A phenylalanine, grouped with a leucine and an isoleucine, marks a hydrophobic patch on the strands of the target, trigger factor from Pseudomonadota. The binder is a nanobody. All structures and binding changes described here are computational predictions, not experimental observations.

Target sequence: MNAQHPVPPARKLADFEGHWSLTRDIVHENGPPAFFEGEAHWTPQGDNLAYLEAGLLTVKGLAPIQGERRYLWGPDLTVYFEDGRVFHHVPARGGPVSHWCDPDQYDGRYDFTHWPSFEVEWQVSGPRKAYRMTSTYRRV

Starting nanobody: QVQLQESGGGLVQPGGSLRLSCAASGDVSSILLKGWYRQSPGKQRELVATINRGGSIIHVYSVKGRFTISRENAKNAWYLQMNSLKPEDTGVYYCHAIDRRFEFSWGQGTQVTVSS

In silico complex, binder last:
Amino acid sequence: MNAQHPVPPARKLADFEGHWSLTRDIVHENGPPAFFEGEAHWTPQGDNLAYLEAGLLTVKGLAPIQGERRYLWGPDLTVYFEDGRVFHHVPARGGPVSHWCDPDQYDGRYDFTHWPSFEVEWQVSGPRKAYRMTSTYRRV
Amino acid sequence: QVQLQESGGGLVQPGGSLRLSCAASGDVSSILLKGWYRQSPGKQRELVATINRGGSIIHVYSVKGRFTISRENAKNAWYLQMNSLKPEDTGVYYCHAIDRRFEFSWGQGTQVTVSS
């Protein structure tokens, strides 16, 4: 019973440090698709890494939208919002995550099998929204 | 973390007018784009109009000259004034926001029916 796809090594916080290119495909259950293209950085901040992504969101019929997201990543791979509340815990070998942000459910998955490239998928479900995001990170 | 609530839909005759309102609550200062979409029976939601933080406005061609998006920042609200309504404008109208963190927010929808 040998693996055709070896189990990826456990990731450590330091594995993320640096500069990454980022693309994100966004598919709504009922709405136009969107695409994000930009950069992501993990930079030292104490014992943590400060996460910043920035780039352009394209939605059909709209001018491109500049935006950014910021989080803090701790040594145990817990991801925090800027105000210190917990967002989720990244599984060190990849796999499922979840976050309840009433009334919406965020179900995600980290895939490290192609490291140093990796993917993060989120399915967002709620009474007023349903969409899936697939983010691809590549080292620059 | 943005909640949206529409109001102002209803039944009108062709040539009539309606004014839709959207009230936003939560982290409203993060909103970069405010808009209106609509969904006709059997179709996907389609863009109607948007206004960005800087005040730039887009209306799709089919509503240009008839519909006007506007906003009241002090009330965290935006509006769609719909004039010269046609039967093809019938559908569910959704207010929509995109914030600086790329979160997409939708209201519950309000029905607009244009029929004689």
């Amino acid at each position: 019973m040998n693996a055709q796809h070896p189990v990826p090594p456990a990731r450590k916080l330091a594995d993320f440090e640096g500069h990454w290119s980022l693309t994100r495909d966004i598919v709504h259950e009922n709405g136009p698709p969107a695409f994000f293209e930009g950069e992501a950085h993990w930079t030292p901040q104490g014992d943590n890494l400060a996460y910043l992504e920035a780039g352009l969101l394209t939605v059909k019929g709209l001018a491109p939208i500049q935006g950014e997201r910021r989080y803090l990543w701790g040594p145990d791979l817990t991801v925090y919002f800027e105000d210190g509340r917990v967002f989720h815990h990244v599984p060190a070998r990849g796999g499922p995550v979840s976050h309840w942000c009433d009334p919406d459910q965020y179900d995600g998955r980290y895939d490290f099998t192609h490291w140093p490239s990796f993917e993060v998928e989120w399915q967002v479900s709620g009474p007023r929204k349903a969409y899936r995001m697939t983010s691809t990170y590549r080292r620059v | 973390q943005v909640q949206l609530q529409e109001s102002g839909g209803g039944l009108v005759q062709p040539g009539g007018s309606l004014r839709l309102s959207c009230a936003a609550s939560g982290d409203v200062s993060s909103i970069l784009l405010k808009g209106w979409y609509r969904q006709s029976p059997g179709k996907q939601r389609e863009l109607v109009a948007t206004i960005n933080r800087g005040g730039s406005i887009i209306h799709v061609y089919s509503v240009k000259g008839r519909f006007t998006i506007s906003r009241e920042n002090a009330k965290n609200a935006w509006y769609l004034q719909m004039n010269s309504l046609k039967p093809e404008d019938t559908g569910v109208y959704y207010c929509h926001a995109i914030d600086r963190r790329f979160e997409f927010s939708w209201g519950q929808g309000t029905q607009v029916t244009v029929s004689s």

Numbering runs sequentially along each chain, without an antibody scheme. Initially, the nanobody's CDR3 loop lies against the target's F36, L57 and G67 to R69, while CDR1 meets L62 and I65, and the framework reaches N30 and P32. Each mutant is made from, and compared with, the best design so far, called the reference.

## F102K

Is the F102K mutant predicted to outperform the reference at binding? No, it underperforms badly. In CDR3, F102 rests against the target's F36, L57 and G67 to R69. With lysine, no reliable complex emerges, plausibly because burying a charge in this patch is costly.

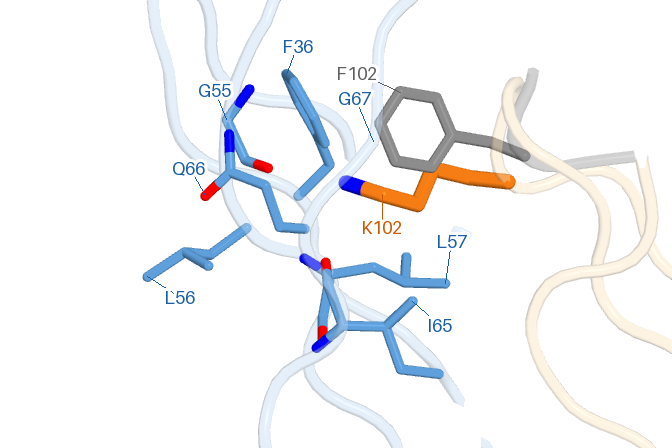
F102K is shown with the old side chain gray, the new one orange and target residues, including F36, L57 and I65, blue. Dashes in these pictures mark polar contacts in a single prediction; some don't hold up in repeat predictions, and the text doesn't count them.

## F102Y

Would F102Y be expected to bind less well than the reference? No, about as well. Tyrosine keeps the ring's contacts and adds hydrogen bonds to the target backbone at G67 and E68, but binder F104 loses its backbone hydrogen bond to target K129. These changes may cancel out, and phenylalanine stays.

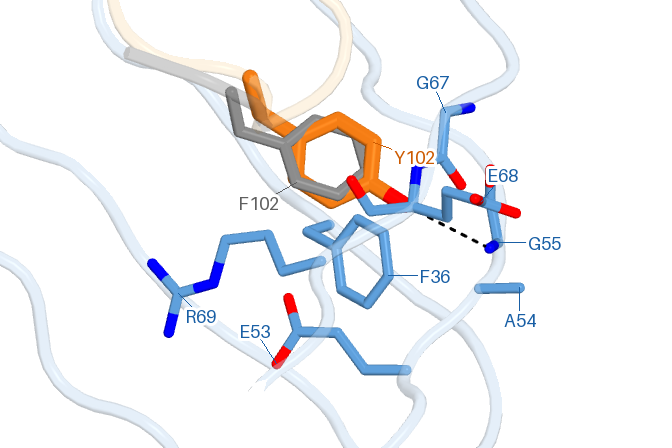
F102Y is shown with target F36, G67, E68 and R69.

## R100H

Does R100H gain or lose predicted affinity compared with the reference? It loses affinity. R100, in CDR3, forms a backbone-to-backbone hydrogen bond with target E68, which histidine only grazes. Binder F102 also loses contact with E68, and F104 its bond to target K129, suggesting that the replacement unsettles the loop.

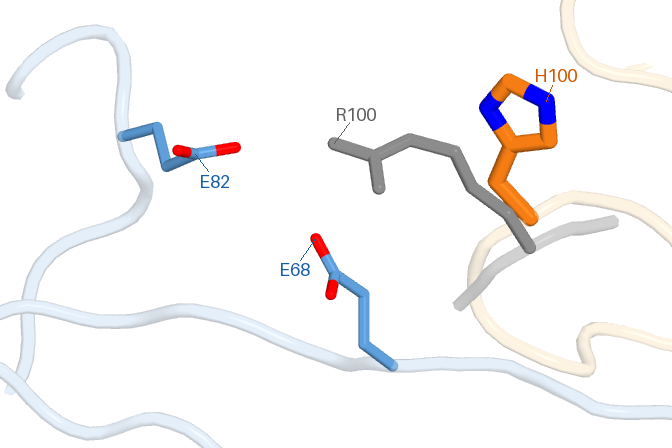
R100H is shown with target E68 and E82.

## I98F

Does the modelled I98F mutant bind less well than the reference? Yes, far less well. I98, in CDR3, sits against target L57, and with phenylalanine the nanobody cannot be placed with confidence. Both side chains are hydrophobic, so the ring's size or shape is the likely problem.

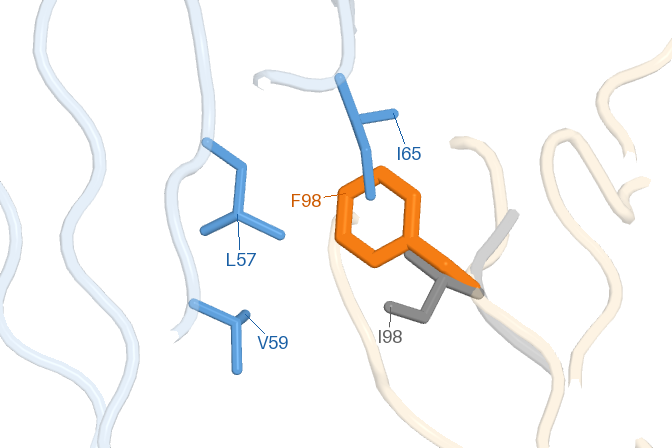
I98F is shown with target L57, V59 and I65.

## L32D

Consider L32D. Does it raise, lower or preserve predicted binding? It raises it, and this mutant becomes the reference. In CDR1, leucine only brushes target I65 and Q66, whereas aspartate settles against I65. Binder Q1 gains a hydrogen bond to the backbone of target C101, while binder L33 leaves target L62. A polar side chain may suit this lightly engaged position, though the contacts offer no clear explanation.

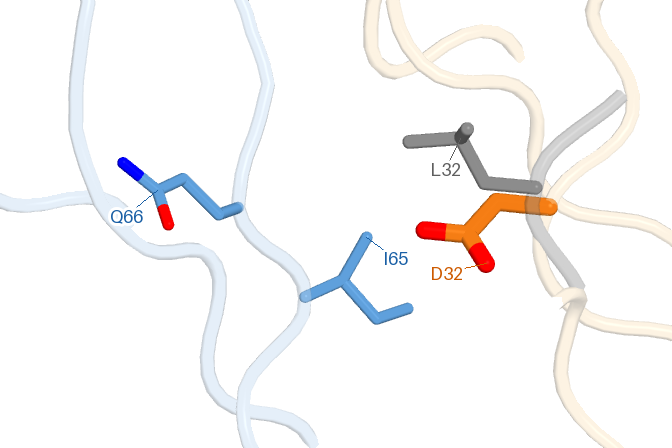
L32D is shown with target I65 and Q66.

## R100H/F104V

Is R100H/F104V computed to outperform the reference? No, it falls far short. The reference holds target E68 through the backbone of R100, while F104, also in CDR3, lies against target I26, H28, L57 and Y131. The mutant has no dependable binding arrangement. R100H is already unfavorable alone, and valine may be too small to replace the ring, but its share is not isolated.

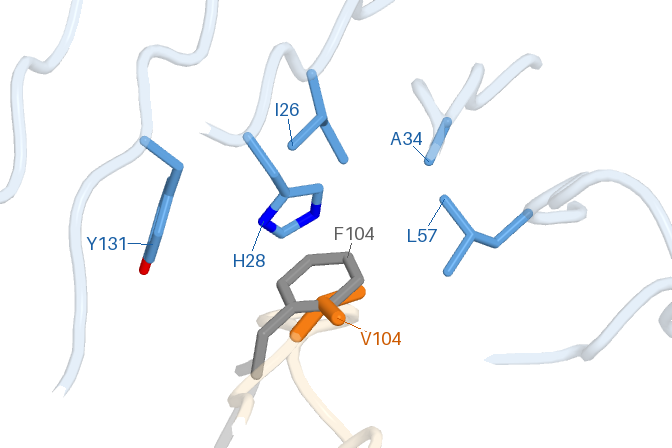
F104V is shown with target I26, H28, L57 and Y131.

## R101Y

Would R101Y be expected to bind less well than the reference? Yes, less well. Here the CDR3 arginine makes only glancing contact with target E68 and R69, while tyrosine forms a backbone hydrogen bond to R69. That apparent gain leaves the decline unexplained, and arginine stays.

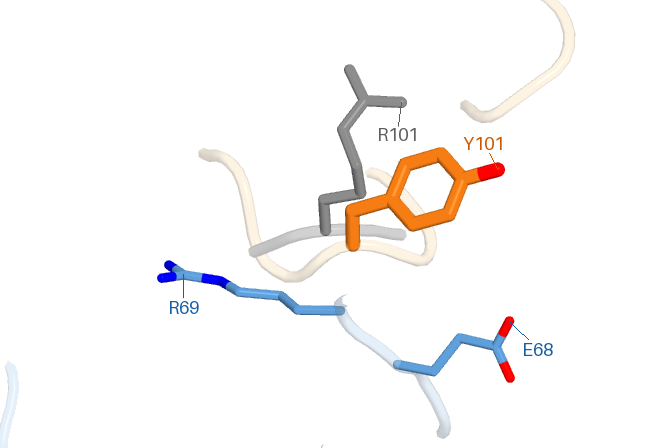
R101Y is shown with target E68 and R69.

## D32L/E103F

Does D32L/E103F gain or lose predicted affinity? It loses a great deal. In the reference, D32 touches target I65, and E103 in CDR3 hydrogen-bonds to target Y106 and Y131. The mutant yields no trustworthy complex. Since the starting design accommodates L32, suspicion falls on the phenylalanine, whose side chain cannot make those bonds, although it is not tested alone.

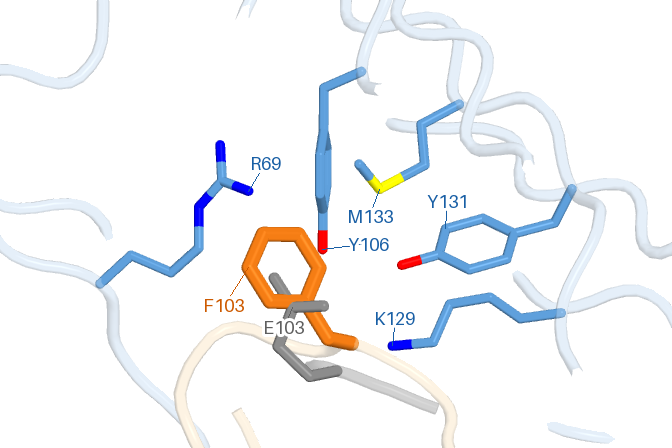
E103F is shown with target R69, Y106, K129 and Y131.

## I58V

Does the modelled I58V mutant bind less well than the reference? No, about as well. I58, in CDR2, leans on target L62, while the shorter valine merely skims target G61. The lost contact seems to matter little, and the reference is unchanged.

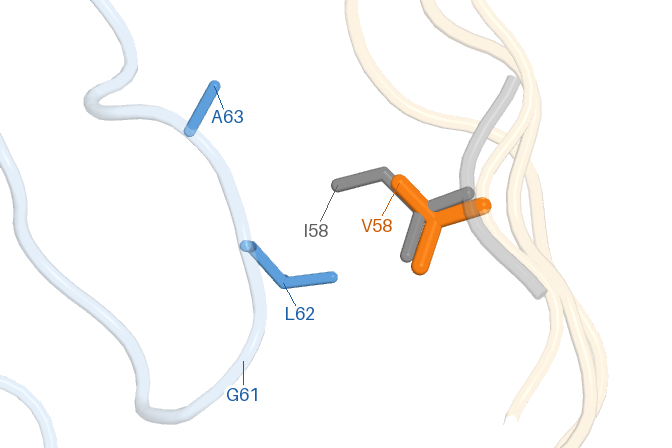
I58V is shown with target G61, L62 and A63.

## L33M/F104D

Consider L33M/F104D. Does it raise, lower or preserve predicted binding? It lowers it sharply. In the reference, L33 of CDR1 meets target I65, and F104 covers target I26, H28, L57 and Y131. No convincing placement remains for the mutant. A small, charged aspartate seems poorly suited to that largely nonpolar surface, but methionine may contribute too.

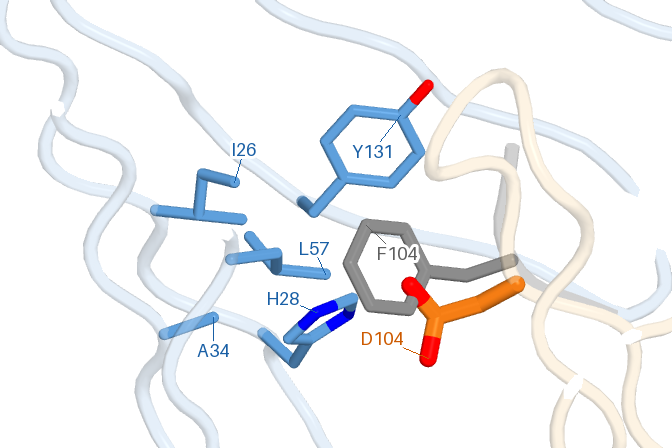
F104D is shown with target I26, H28, L57 and Y131.

## E103W

Is E103W predicted to outperform the reference? No, it underperforms. Tryptophan rests against target Y106 but gives up glutamate's hydrogen bonds to Y106 and Y131, and binder Q1 loses its bond to target C101. Aromatic contact apparently does not repay the loss of the acidic group.

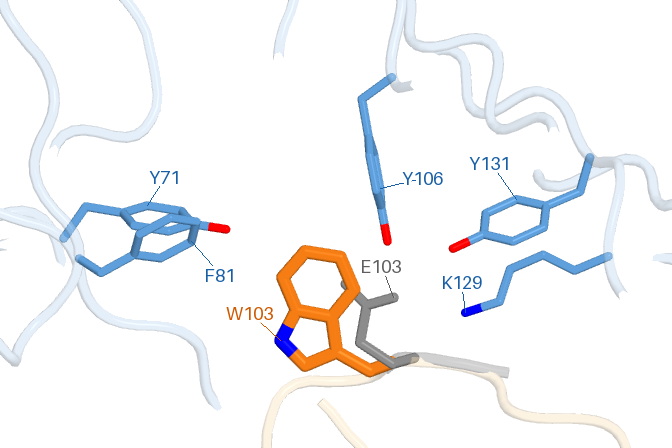
E103W is shown with target Y71, F81, Y106 and Y131.

## I58L/R100N

Would I58L/R100N be expected to bind less well than the reference? Yes, less well. Binder position 58 trades its contact with target L62 for a faint one with G61, and binder Q1 loses its bond to target C101. Asparagine preserves the backbone hydrogen bond with target E68, so keeping that bond does not guarantee an equal result. Neither replacement can be singled out.

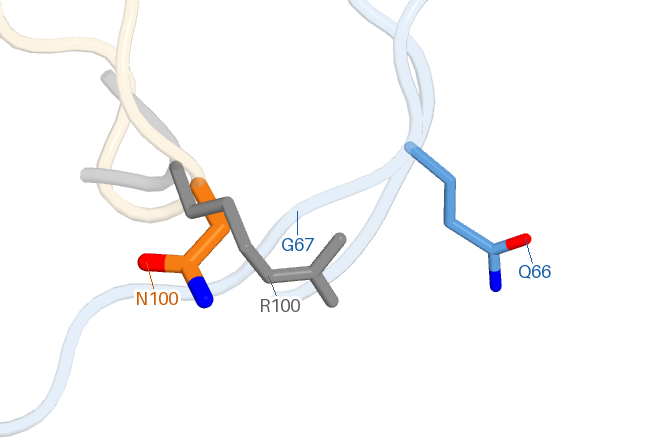
R100N is shown with target Q66 and G67.

## F102L

Does F102L gain or lose predicted affinity? It gains a great deal and becomes the reference, with D32 carried along. Leucine keeps the contacts with target F36, L57 and G67, and exchanges E68 for I65. Its compact, branched shape probably fits the hydrophobic patch better than a ring.

The surroundings adjust too. Binder L33 returns to target L62, and binder R101 hydrogen-bonds to target Y71, despite approaching the similarly charged R69. Binder F104 loses its contact with target I26 and its backbone bond to K129.

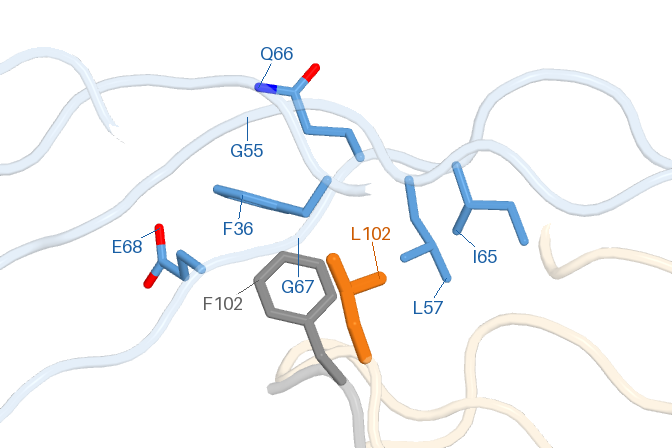
F102L is shown with target F36, L57, I65 and G67.

## E103I

Does the modelled E103I mutant bind less well than the reference? Yes, less well. In this reference, E103 forms salt bridges with target R69 and K129 and a hydrogen bond with Y131. Isoleucine scarcely reaches any of them, which supports the idea that this basic region prefers an acid.

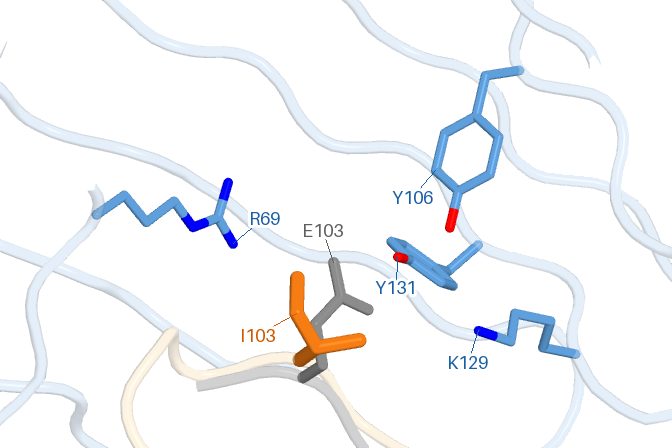
E103I is shown with target R69, K129 and Y131.

## F104M

Consider F104M. Does it raise, lower or preserve predicted binding? It lowers it. The binder's phenylalanine now spans target H28, P32 and L57, while methionine retains only H28. A flexible hydrophobic chain seems unable to cover the surface as the broad ring does.

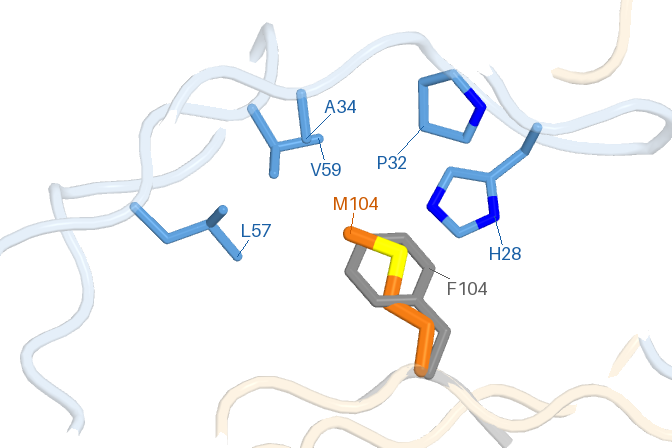
F104M is shown with target H28, P32 and L57.

## D32Q/E103D

Is D32Q/E103D predicted to outperform the reference? Yes, it does, and both replacements are kept. D32 by now only brushes target Q66, whereas the longer glutamine lies against I65 and hydrogen-bonds to the Q66 backbone. Aspartate at binder position 103 keeps the salt bridge with target R69 but loses the links to K129 and Y131. The new CDR1 contacts may help, though the gain can be assigned only to the pair.

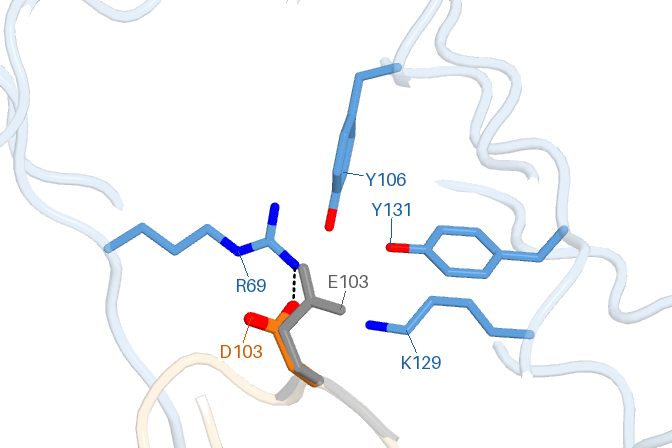
E103D is shown with target R69, K129 and Y131.

## What does this target want from a binder?

The best design overall is L32Q/F102L/E103D relative to the start. It is predicted to bind far better, with a confidently modelled interface.

Its sequence: QVQLQESGGGLVQPGGSLRLSCAASGDVSSIQLKGWYRQSPGKQRELVATINRGGSIIHVYSVKGRFTISRENAKNAWYLQMNSLKPEDTGVYYCHAIDRRLDFSWGQGTQVTVSS

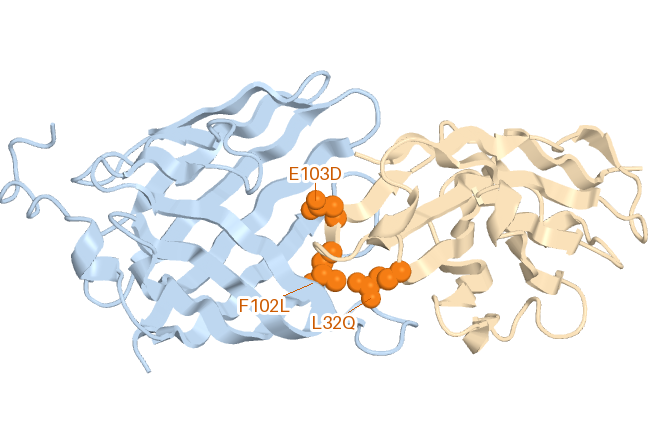
The final complex is shown with the target pale blue, the binder pale orange and the side chains of L32Q/F102L/E103D as orange spheres.

The predictions favor an interface carried by CDR3, with closely fitting hydrophobic side chains around target L57. At binder position 102, leucine does best, phenylalanine and tyrosine are about equal, and lysine is far worse. Position 98 favors isoleucine over a bulky ring, while position 104 favors phenylalanine over methionine. Valine and aspartate at 104 fare very poorly, though only in double mutants.

Beside this core, the predictions favor an acid at binder position 103, facing target R69, and keeping the arginines at 100 and 101 along the target's E68 to Y71 strand. Binder position 32 appears to suit a polar side chain near target I65 and Q66, while position 58 tolerates valine. The main things to avoid are charge in the hydrophobic core, extra bulk at 98, loss of the ring at 104 and a hydrophobic replacement for the acid at 103.